The target is an AlpA family phage regulatory protein from Rhodobacterales.

Target sequence: MPHASTVWVSVDEIALRFGVSRNTVWRWSRTSENKFPNPVRLTPRVTRWRLADIERFEKALAGASSP

Starting nanobody, numbered sequentially along the chain: QVQLQESGGGLVQPGSSLRLSCAASGFPFEFFNMHWVRQAPGKGPEWVSIIGADGENTNYATSVKGRFSISRDNPSKTLYLQMNSLRPEDSAVYYCARSRFFIGYGSEYLHYIDYRGQGTQVTVSS

Folding the sequences together gives this model.
């Protein structure tokens, strides 16, 4: 389970960060090929992402080159 | 390696339209915000437009708003700029560029660009 020191971000915060719709964030989460971080279901009604996972994903994008 | 290759520039008369294209490769295009930036001779770079990673959100510099339209096609990894009602002051080299962050405005976007192409020349003269 996540602990109190984890920074959580919502689908809306991710959407704003990437300039995309909420539907796109959910689609990214369902599409395993893109390696977008999996969300965490904190309660039955609340789903969030760890900010650290999002930042790691962003670093991988910036440093990655496809051969 | 990351590649951005612009095309579609040319010499046109005032009032004409042009459509620029940018072919992207070597990175997961669909996760990056994309920009057009232009640079006229003897001037610094000028941010023109941004489009969000999924194509849903756009913004424009005030000098081109209403005349230019940015779009993207993620399956083909292609960015576009439709330029209508071209004016002599639009003459510049136009660069395709990528960034990770959508938040910002105007010259702030130039700080977030981590790669740009080699550019395509647009010349508007009578």
């Amino acid at each position: 389970m996540p602990h109190a020191s984890t920074v959580w971000v919502s689908v809306d915060e991710i959407a704003l960060r990437f300039g995309v719709s909420r539907n796109t964030v959910w689609r990214w989460s369902r599409t395993s090929e893109n390696k977008f971080p999996n969300p965490v279901r904190l309660t039955p009604r609340v789903t969030r992402w760890r900010l650290a996972d999002i930042e790691r994903f962003e670093k991988a994008l910036a440093g990655a080159s496809s051969p | 390696q990351v590649q951005l290759q612009e095309s579609g520039g040319g010499l046109v008369q005032p009032g004409s339209s042009l459509r620029l294209s940018c072919a992207a490769s070597g990175f997961p295009f669909e996760f990056f915000n994309m920009h057009w930036v232009r640079q006229a001779p003897g001037k610094g770079p000028e941010w023109v437009s941004i489009i969000g990673a999924d194509g849903e959100n756009t913004n424009y510099a005030t000098s081109v708003k209403g005349r230019f339209s940015i779009s993207r096609d993620n399956p083909s990894k292609t960015l576009y700029l439709q330029m209508n009602s071209l004016r002599p002051e639009d003459s510049a080299v136009y660069y395709c560029a990528r960034s990770r962050f959508f938040i910002g405005y105007g010259s702030e976007y130039l700080h977030y660009i981590d790669y740009r192409g080699q550019g395509t020349q647009v010349t508007v003269s009578s």

All structures and binding effects described here were inferred by computation, not observed in an experiment.

The first round made the change Phe32→Tyr in the binder's CDR1, and predicted recognition of the target deteriorated. Phe32 had rested against Leu61, on a target helix. Tyrosine adds only a hydroxyl, but a polar group may be costly beside a leucine. The variant could not be placed reliably on the target, so that explanation remained a guess. The starting design stayed as the template, the best design so far and the one to which the next change was applied.

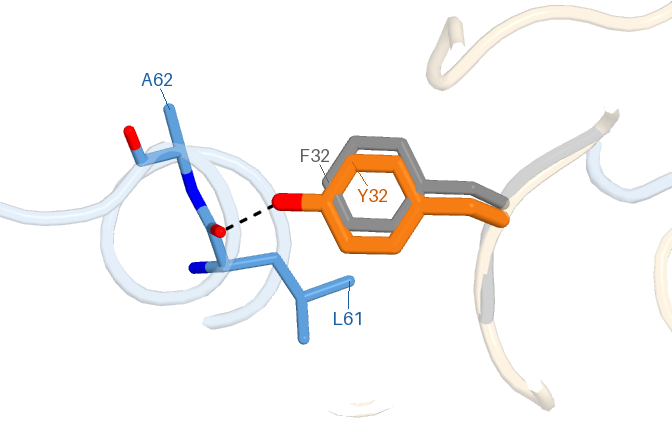
Phe32→Tyr beside target Leu61 and Ala62, with the old side chain in gray, the new one in orange and the target's residues in blue. Dashes in these pictures mark polar contacts in a single prediction; the description keeps to bonds found in a majority of the models.

The Phe31→Arg variant, altered one position earlier in CDR1, was predicted to bind far more weakly than the template. The phenyl ring had sat among the target's helical residues Trp28, Asn34, Phe57 and Leu61, a largely aromatic and aliphatic patch. No trustworthy binding geometry emerged for arginine, which presumably gave up the ring's packing and brought a charge to a surface poorly suited to one.

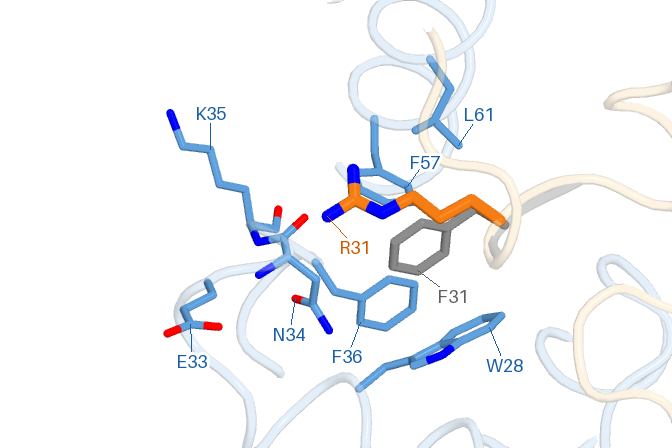
Phe31→Arg, laid onto the template's pose, among target residues including Trp28, Asn34, Phe57 and Leu61.

The Phe31→Val form of the binder gripped the target less tightly in the prediction. Its position on the target was uncertain, but the chemistry suggested that being hydrophobic was not enough here. A short, branched valine could hardly span the distance from target Trp28 to Leu61 as the ring had.

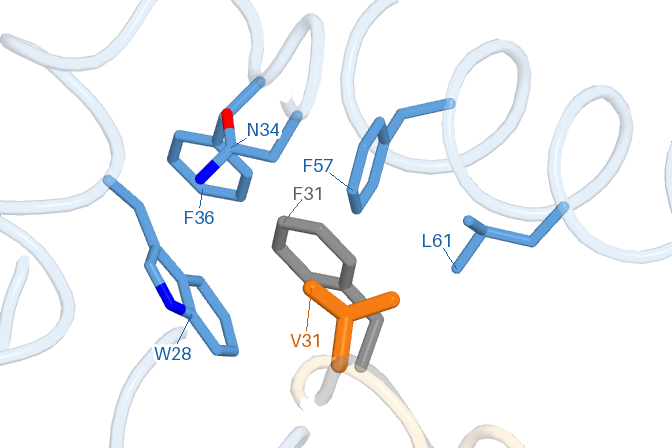
Phe31→Val with target Trp28, Asn34, Phe36, Phe57 and Leu61.

Under Arg98→Trp, at the base of CDR3, computed affinity went down. Arg98 had only grazed target Ala62, and the variant gave no dependable complex, so the contacts did not explain the loss. A bulky indole at the foot of the loop may have disturbed the way CDR3 was presented.

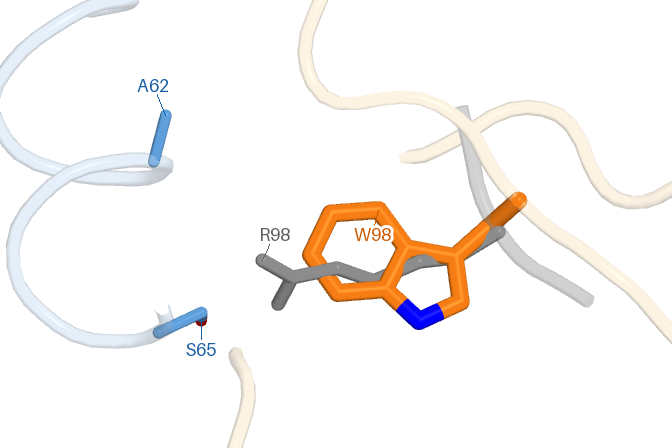
Arg98→Trp near target Ala62 and Ser65.

When Gly52→Ser/Arg100→Leu was made, across CDR2 and CDR3, modelled recognition continued essentially unaltered. Gly52 had lain lightly against target Phe18 and Gly19, whereas serine pressed on Gly19 and hydrogen-bonded to its backbone. Leu100 gave up the arginine's salt bridge to target Glu58, but kept touching that residue and reached Leu61 too. Elsewhere, binder Phe101 met Glu58, while binder Pro28 and Ile103 slipped off target Leu61 and Leu16, respectively. The gains and losses apparently cancelled, and the pair was not kept.

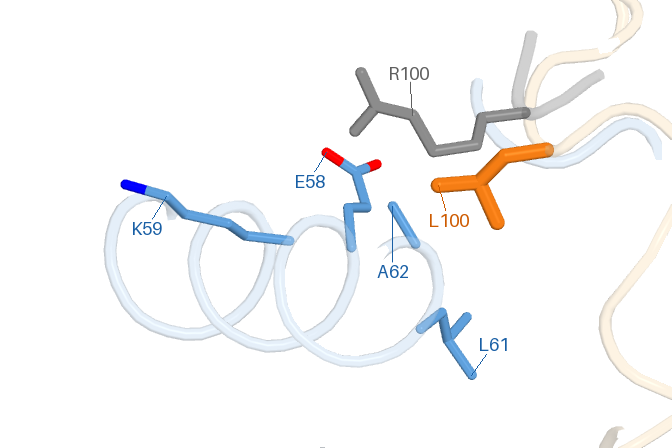
Arg100→Leu alongside target Glu58, Lys59, Leu61 and Ala62.

The Phe27→Thr/Gly52→Ile variant showed weaker predicted binding than the template. Phe27, in CDR1, had made no lasting contact with the target, though it may have supported its own loop. At binder position 52, isoleucine may have crowded the close approach to target Phe18 and Gly19. With both changes made together and no reliable structure, the blame could not be assigned to either.

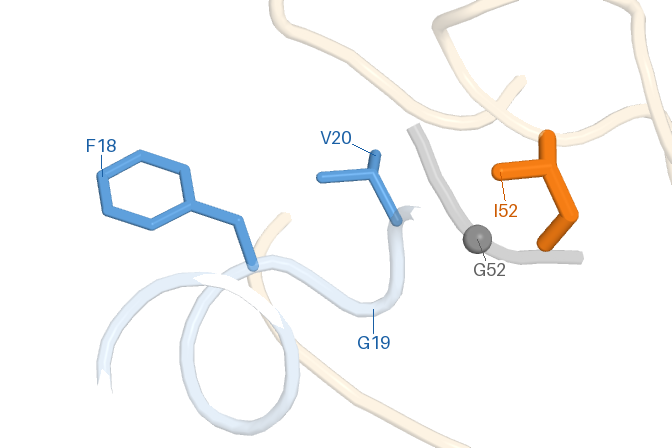
Gly52→Ile facing target Phe18, Gly19 and Val20.

The Phe31→Ile form was computed to hold the target less tightly, and its docking was left unresolved. Isoleucine offers more hydrocarbon than valine, yet it too fell short. The likely reading was that the patch around target Trp28 and Phe57 preferred the reach and flat face of an aromatic ring to a β-branched side chain.

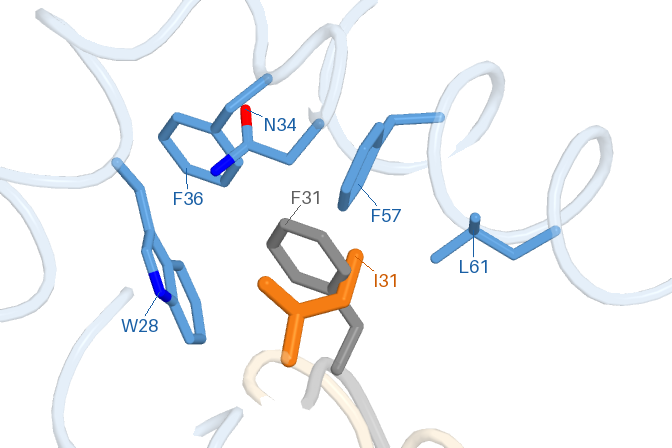
Phe31→Ile amid target Trp28, Asn34, Phe57 and Leu61.

With Phe31→Ala, expected affinity fell steeply. No convincing complex was obtained, and a methyl group could have replaced little of the ring's contact with target Trp28, Asn34, Phe57 and Leu61. This fitted the other changes at the position: medium-sized hydrophobic residues were plainly worse than phenylalanine, while a tiny or charged one was far worse.

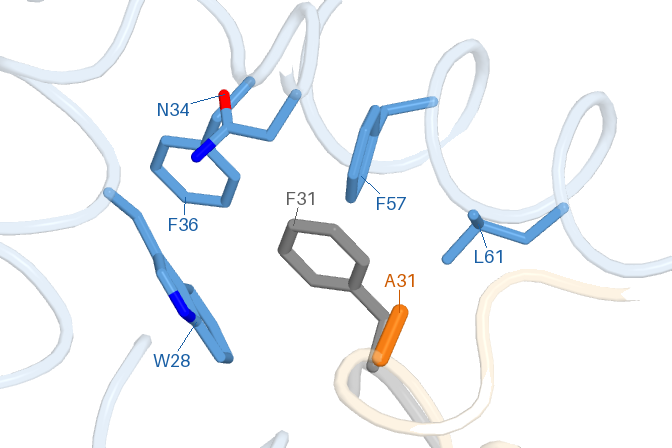
Phe31→Ala, superimposed on the template's pose, with target Trp28, Asn34, Phe57 and Leu61.

Making Asn57→Arg in CDR2 left predicted recognition about where it had been. The asparagine had hydrogen-bonded to the backbone of target Gly19. Arginine instead lay against Gly19 and bonded to the backbone of Val20, the next residue in that target loop. Trading one backbone partner for its neighbour seemed to be an even exchange, and the starting design was still the template.

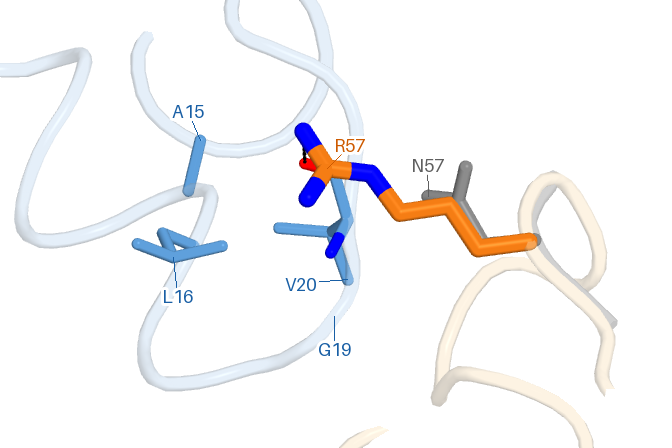
Asn57→Arg near target Ala15, Leu16, Gly19 and Val20.

The Pro28→Met/Arg100→Leu variant was predicted to bind more strongly than the template. In CDR1, Pro28 had touched only target Leu61, and the longer, flexible methionine extended to Asn34 as well. Leu100 again exchanged the salt bridge for packing against target Glu58 and Leu61. As before, binder Phe101 came onto Glu58 and binder Ile103 left target Leu16. Broader nonpolar cover around Leu61 plausibly helped, but neither change was tried alone, and Leu100 had brought no net gain when paired with Ser52. Both changes passed into the new template.

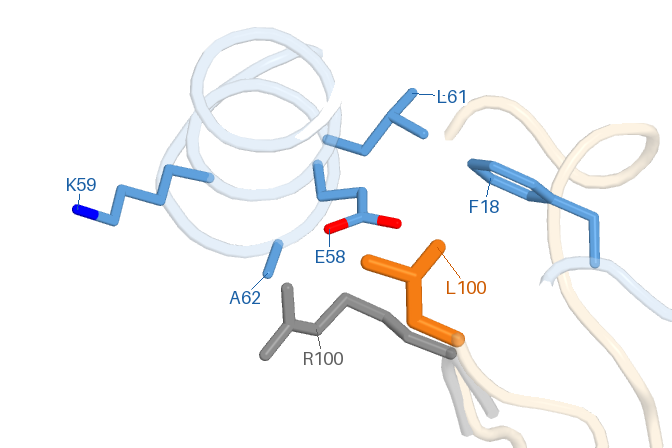
Arg100→Leu with target Phe18, Glu58, Leu61 and Ala62.

The Phe101→Thr form of that template gripped the target more tightly in the model. Phe101, in CDR3, had leaned on target Arg17 and Glu58, while threonine merely brushed Arg17. The gains appeared at other positions: binder Ile103 settled against target Leu16 and Arg17, and binder Ala53 recovered the backbone hydrogen bond to target Phe18 seen in the starting design. The large ring may have been propping the surfaces apart, so that removing it let other residues seat properly. Thr101 was carried forward.

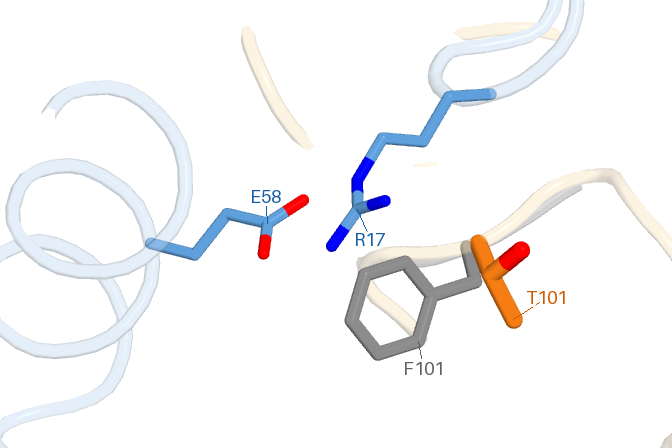
Phe101→Thr beside target Arg17 and Glu58.

Under Met28→Val/Gly52→Asn, predicted affinity dropped sharply, and the binder had no well-defined placement. Valine probably lacked the methionine's reach toward target Asn34 and Leu61, and asparagine added bulk where glycine had skimmed target Phe18 and Gly19. Either could have done the damage, although the result echoed the earlier loss with a pair containing Ile52.

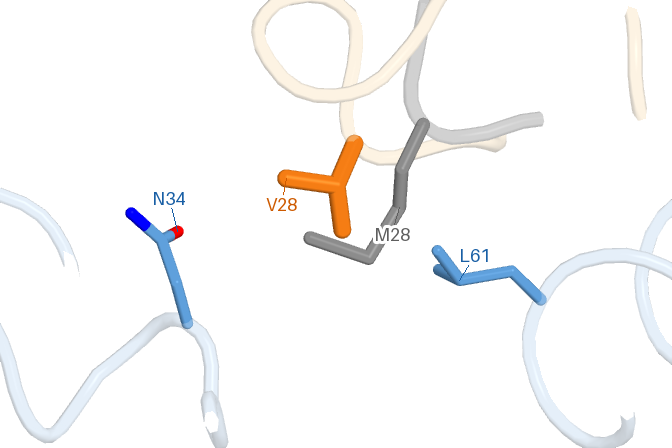
Met28→Val next to target Asn34 and Leu61.

When Glu30→Phe was introduced in CDR1, computed recognition was much the same. The glutamate had been in glancing contact with target Trp28, and the phenylalanine lay against target Asn34 instead. An extra ring on a polar residue at the rim of the patch seemed to offer little, and the template kept Glu30.

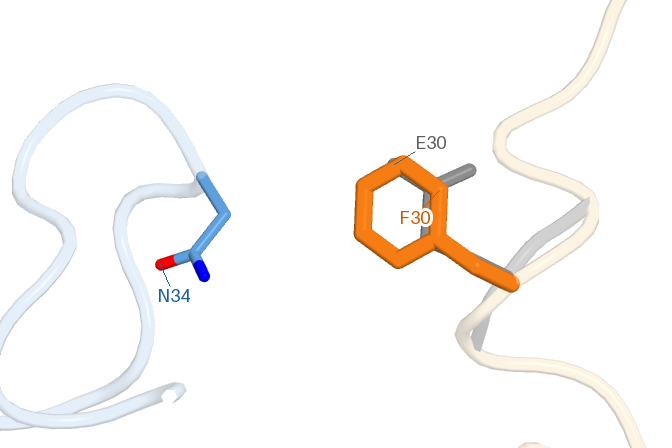
Glu30→Phe beside target Asn34.

The Asn33→Thr variant, also in CDR1, showed far stronger predicted binding than the template. Asn33 had made only faint contact with target Arg17, Phe18 and Gly19, and Thr33 retained just a light touch on Phe18, so the contacts did not account for so large a gain. Perhaps the amide had been partly buried without good hydrogen-bond partners, or perhaps a more compact residue let the neighbouring loops settle. The change was made alone, so the credit was its own, and Thr33 joined the template.

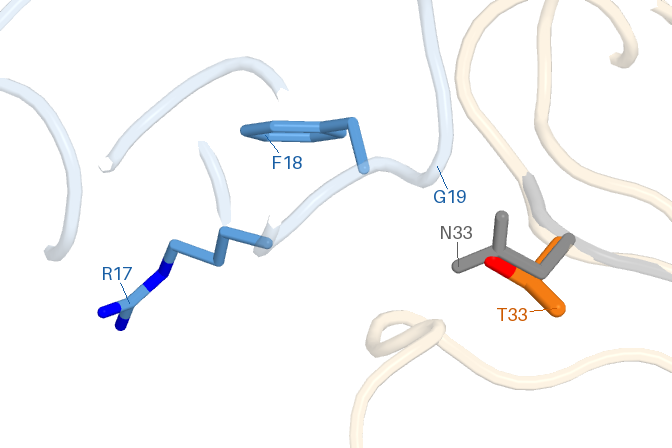
Asn33→Thr facing target Arg17, Phe18 and Gly19.

The Gly52→Tyr form was modelled as gripping the target far less tightly. The new ring lay on target Gly19, and binder Tyr109 gained both packing and a hydrogen bond to the backbone at target Leu16. However, binder Ala53 lost its backbone hydrogen bond to target Phe18, and binder Asn57 lost both its bond and its packing with Gly19. The tyrosine seemed to have wedged CDR2 away from the target's main chain, at a cost the new contacts could not repay. Gly52 stayed.

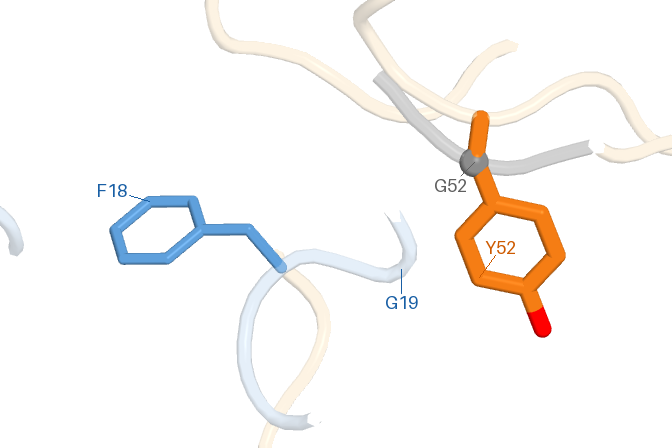
Gly52→Tyr with target Phe18 and Gly19.

Under Met28→Pro/Thr33→Ser, computed affinity held roughly steady. Restoring proline gave up the contact with target Asn34 but preserved the one with Leu61, and serine touched target Phe18 as lightly as threonine had. Unless the changes offset each other, methionine was dispensable in this background and either small hydroxyl-bearing residue could serve at binder position 33. The template retained Met28 and Thr33.

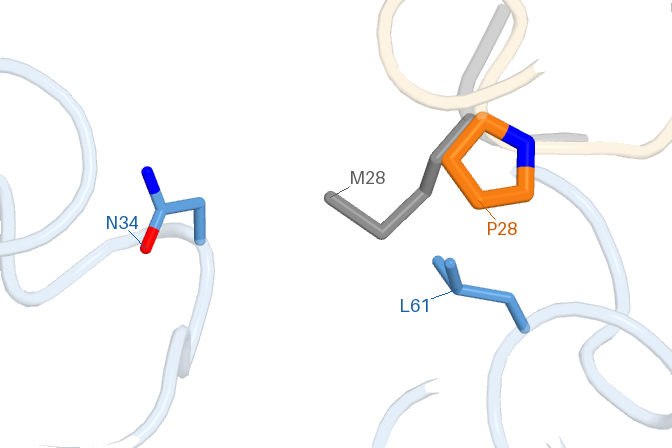
Met28→Pro near target Asn34 and Leu61.

With Glu56→Phe made in CDR2, predicted recognition went on largely unchanged. Glu56 had scarcely reached target Ser21, whereas the ring rested on both Val20 and Ser21. As at binder position 30, more contact did not translate into a better design, possibly because the ring remained mostly exposed at the edge of the interface. The change was not adopted.

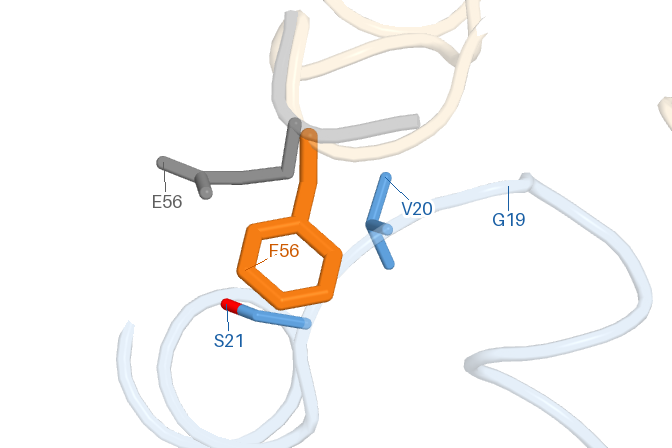
Glu56→Phe alongside target Gly19, Val20 and Ser21.

The Asp54→Gly variant was predicted to bind more weakly than the template. This CDR2 aspartate had nestled against target Val20 and Thr24, hydrogen-bonding to the backbone of Ser21 and to the side chains of Ser21 and Thr24. A carboxylate is well suited to such a cluster of donors where a loop leads into a helix. Without it, binder Gly54 and Ala53 formed backbone hydrogen bonds with target Gly19, while binder Asn57 lost its own. That rearrangement apparently could not replace the aspartate's network, and Asp54 was retained.

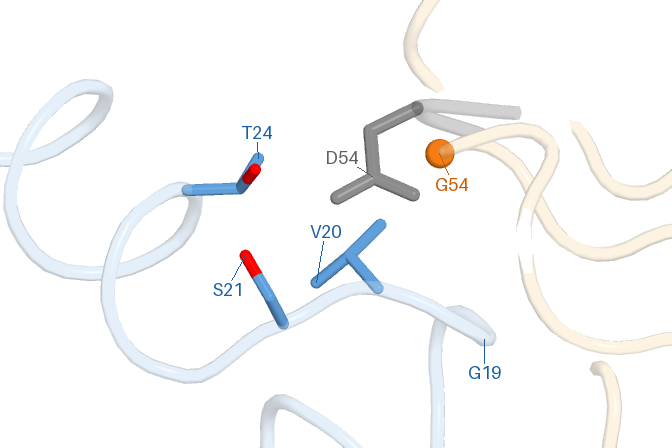
Asp54→Gly with target Gly19, Val20, Ser21 and Thr24.

The best design overall was therefore Pro28→Met/Asn33→Thr/Arg100→Leu/Phe101→Thr. It was predicted to bind far better than the starting nanobody, and its interface was modelled with confidence.

Its sequence: QVQLQESGGGLVQPGSSLRLSCAASGFMFEFFTMHWVRQAPGKGPEWVSIIGADGENTNYATSVKGRFSISRDNPSKTLYLQMNSLRPEDSAVYYCARSLTFIGYGSEYLHYIDYRGQGTQVTVSS

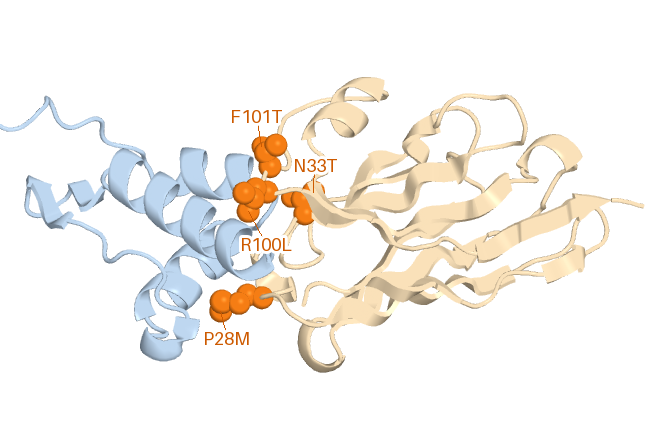
The whole final complex, with the target in pale blue, the binder in pale orange and the side chains that differ from the start as orange spheres.

Taken together, the predictions favored a binder that covered the target's helical patch of Trp28, Asn34, Phe57 and Leu61 with nonpolar side chains. Binder Phe31 was central and outperformed every replacement tried, and at position 32 phenylalanine was preferred to tyrosine. Binder Met28 and Leu100 helped as a pair around target Leu61, although proline could also serve at 28, and the salt bridge to target Glu58 was not required. Nearby in the final model, binder Val2 touched target Ser65 and binder Arg98 hydrogen-bonded to it.

Along the target's stretch from Leu16 to Thr24, the predictions favored close approach and hydrogen bonding. Binder Asp54 supplied a carboxylate for Ser21 and Thr24. Binder Ala53, Asn57 and Phe102 bonded to the target backbone at Phe18, Gly19 and Arg17, respectively, while binder Ile103 covered Leu16 and Arg17. That fit appeared to depend on small residues at neighbouring binder positions: threonine or perhaps serine at 33, glycine or perhaps serine at 52, and threonine at 101. Extra rings at 30 and 56, or arginine at 57, offered no predicted benefit. The changes the predictions argued against were removing the ring at 31 or the carboxylate at 54, placing tryptophan at 98, and putting bulk at 52, where the binder ran close to the target's backbone.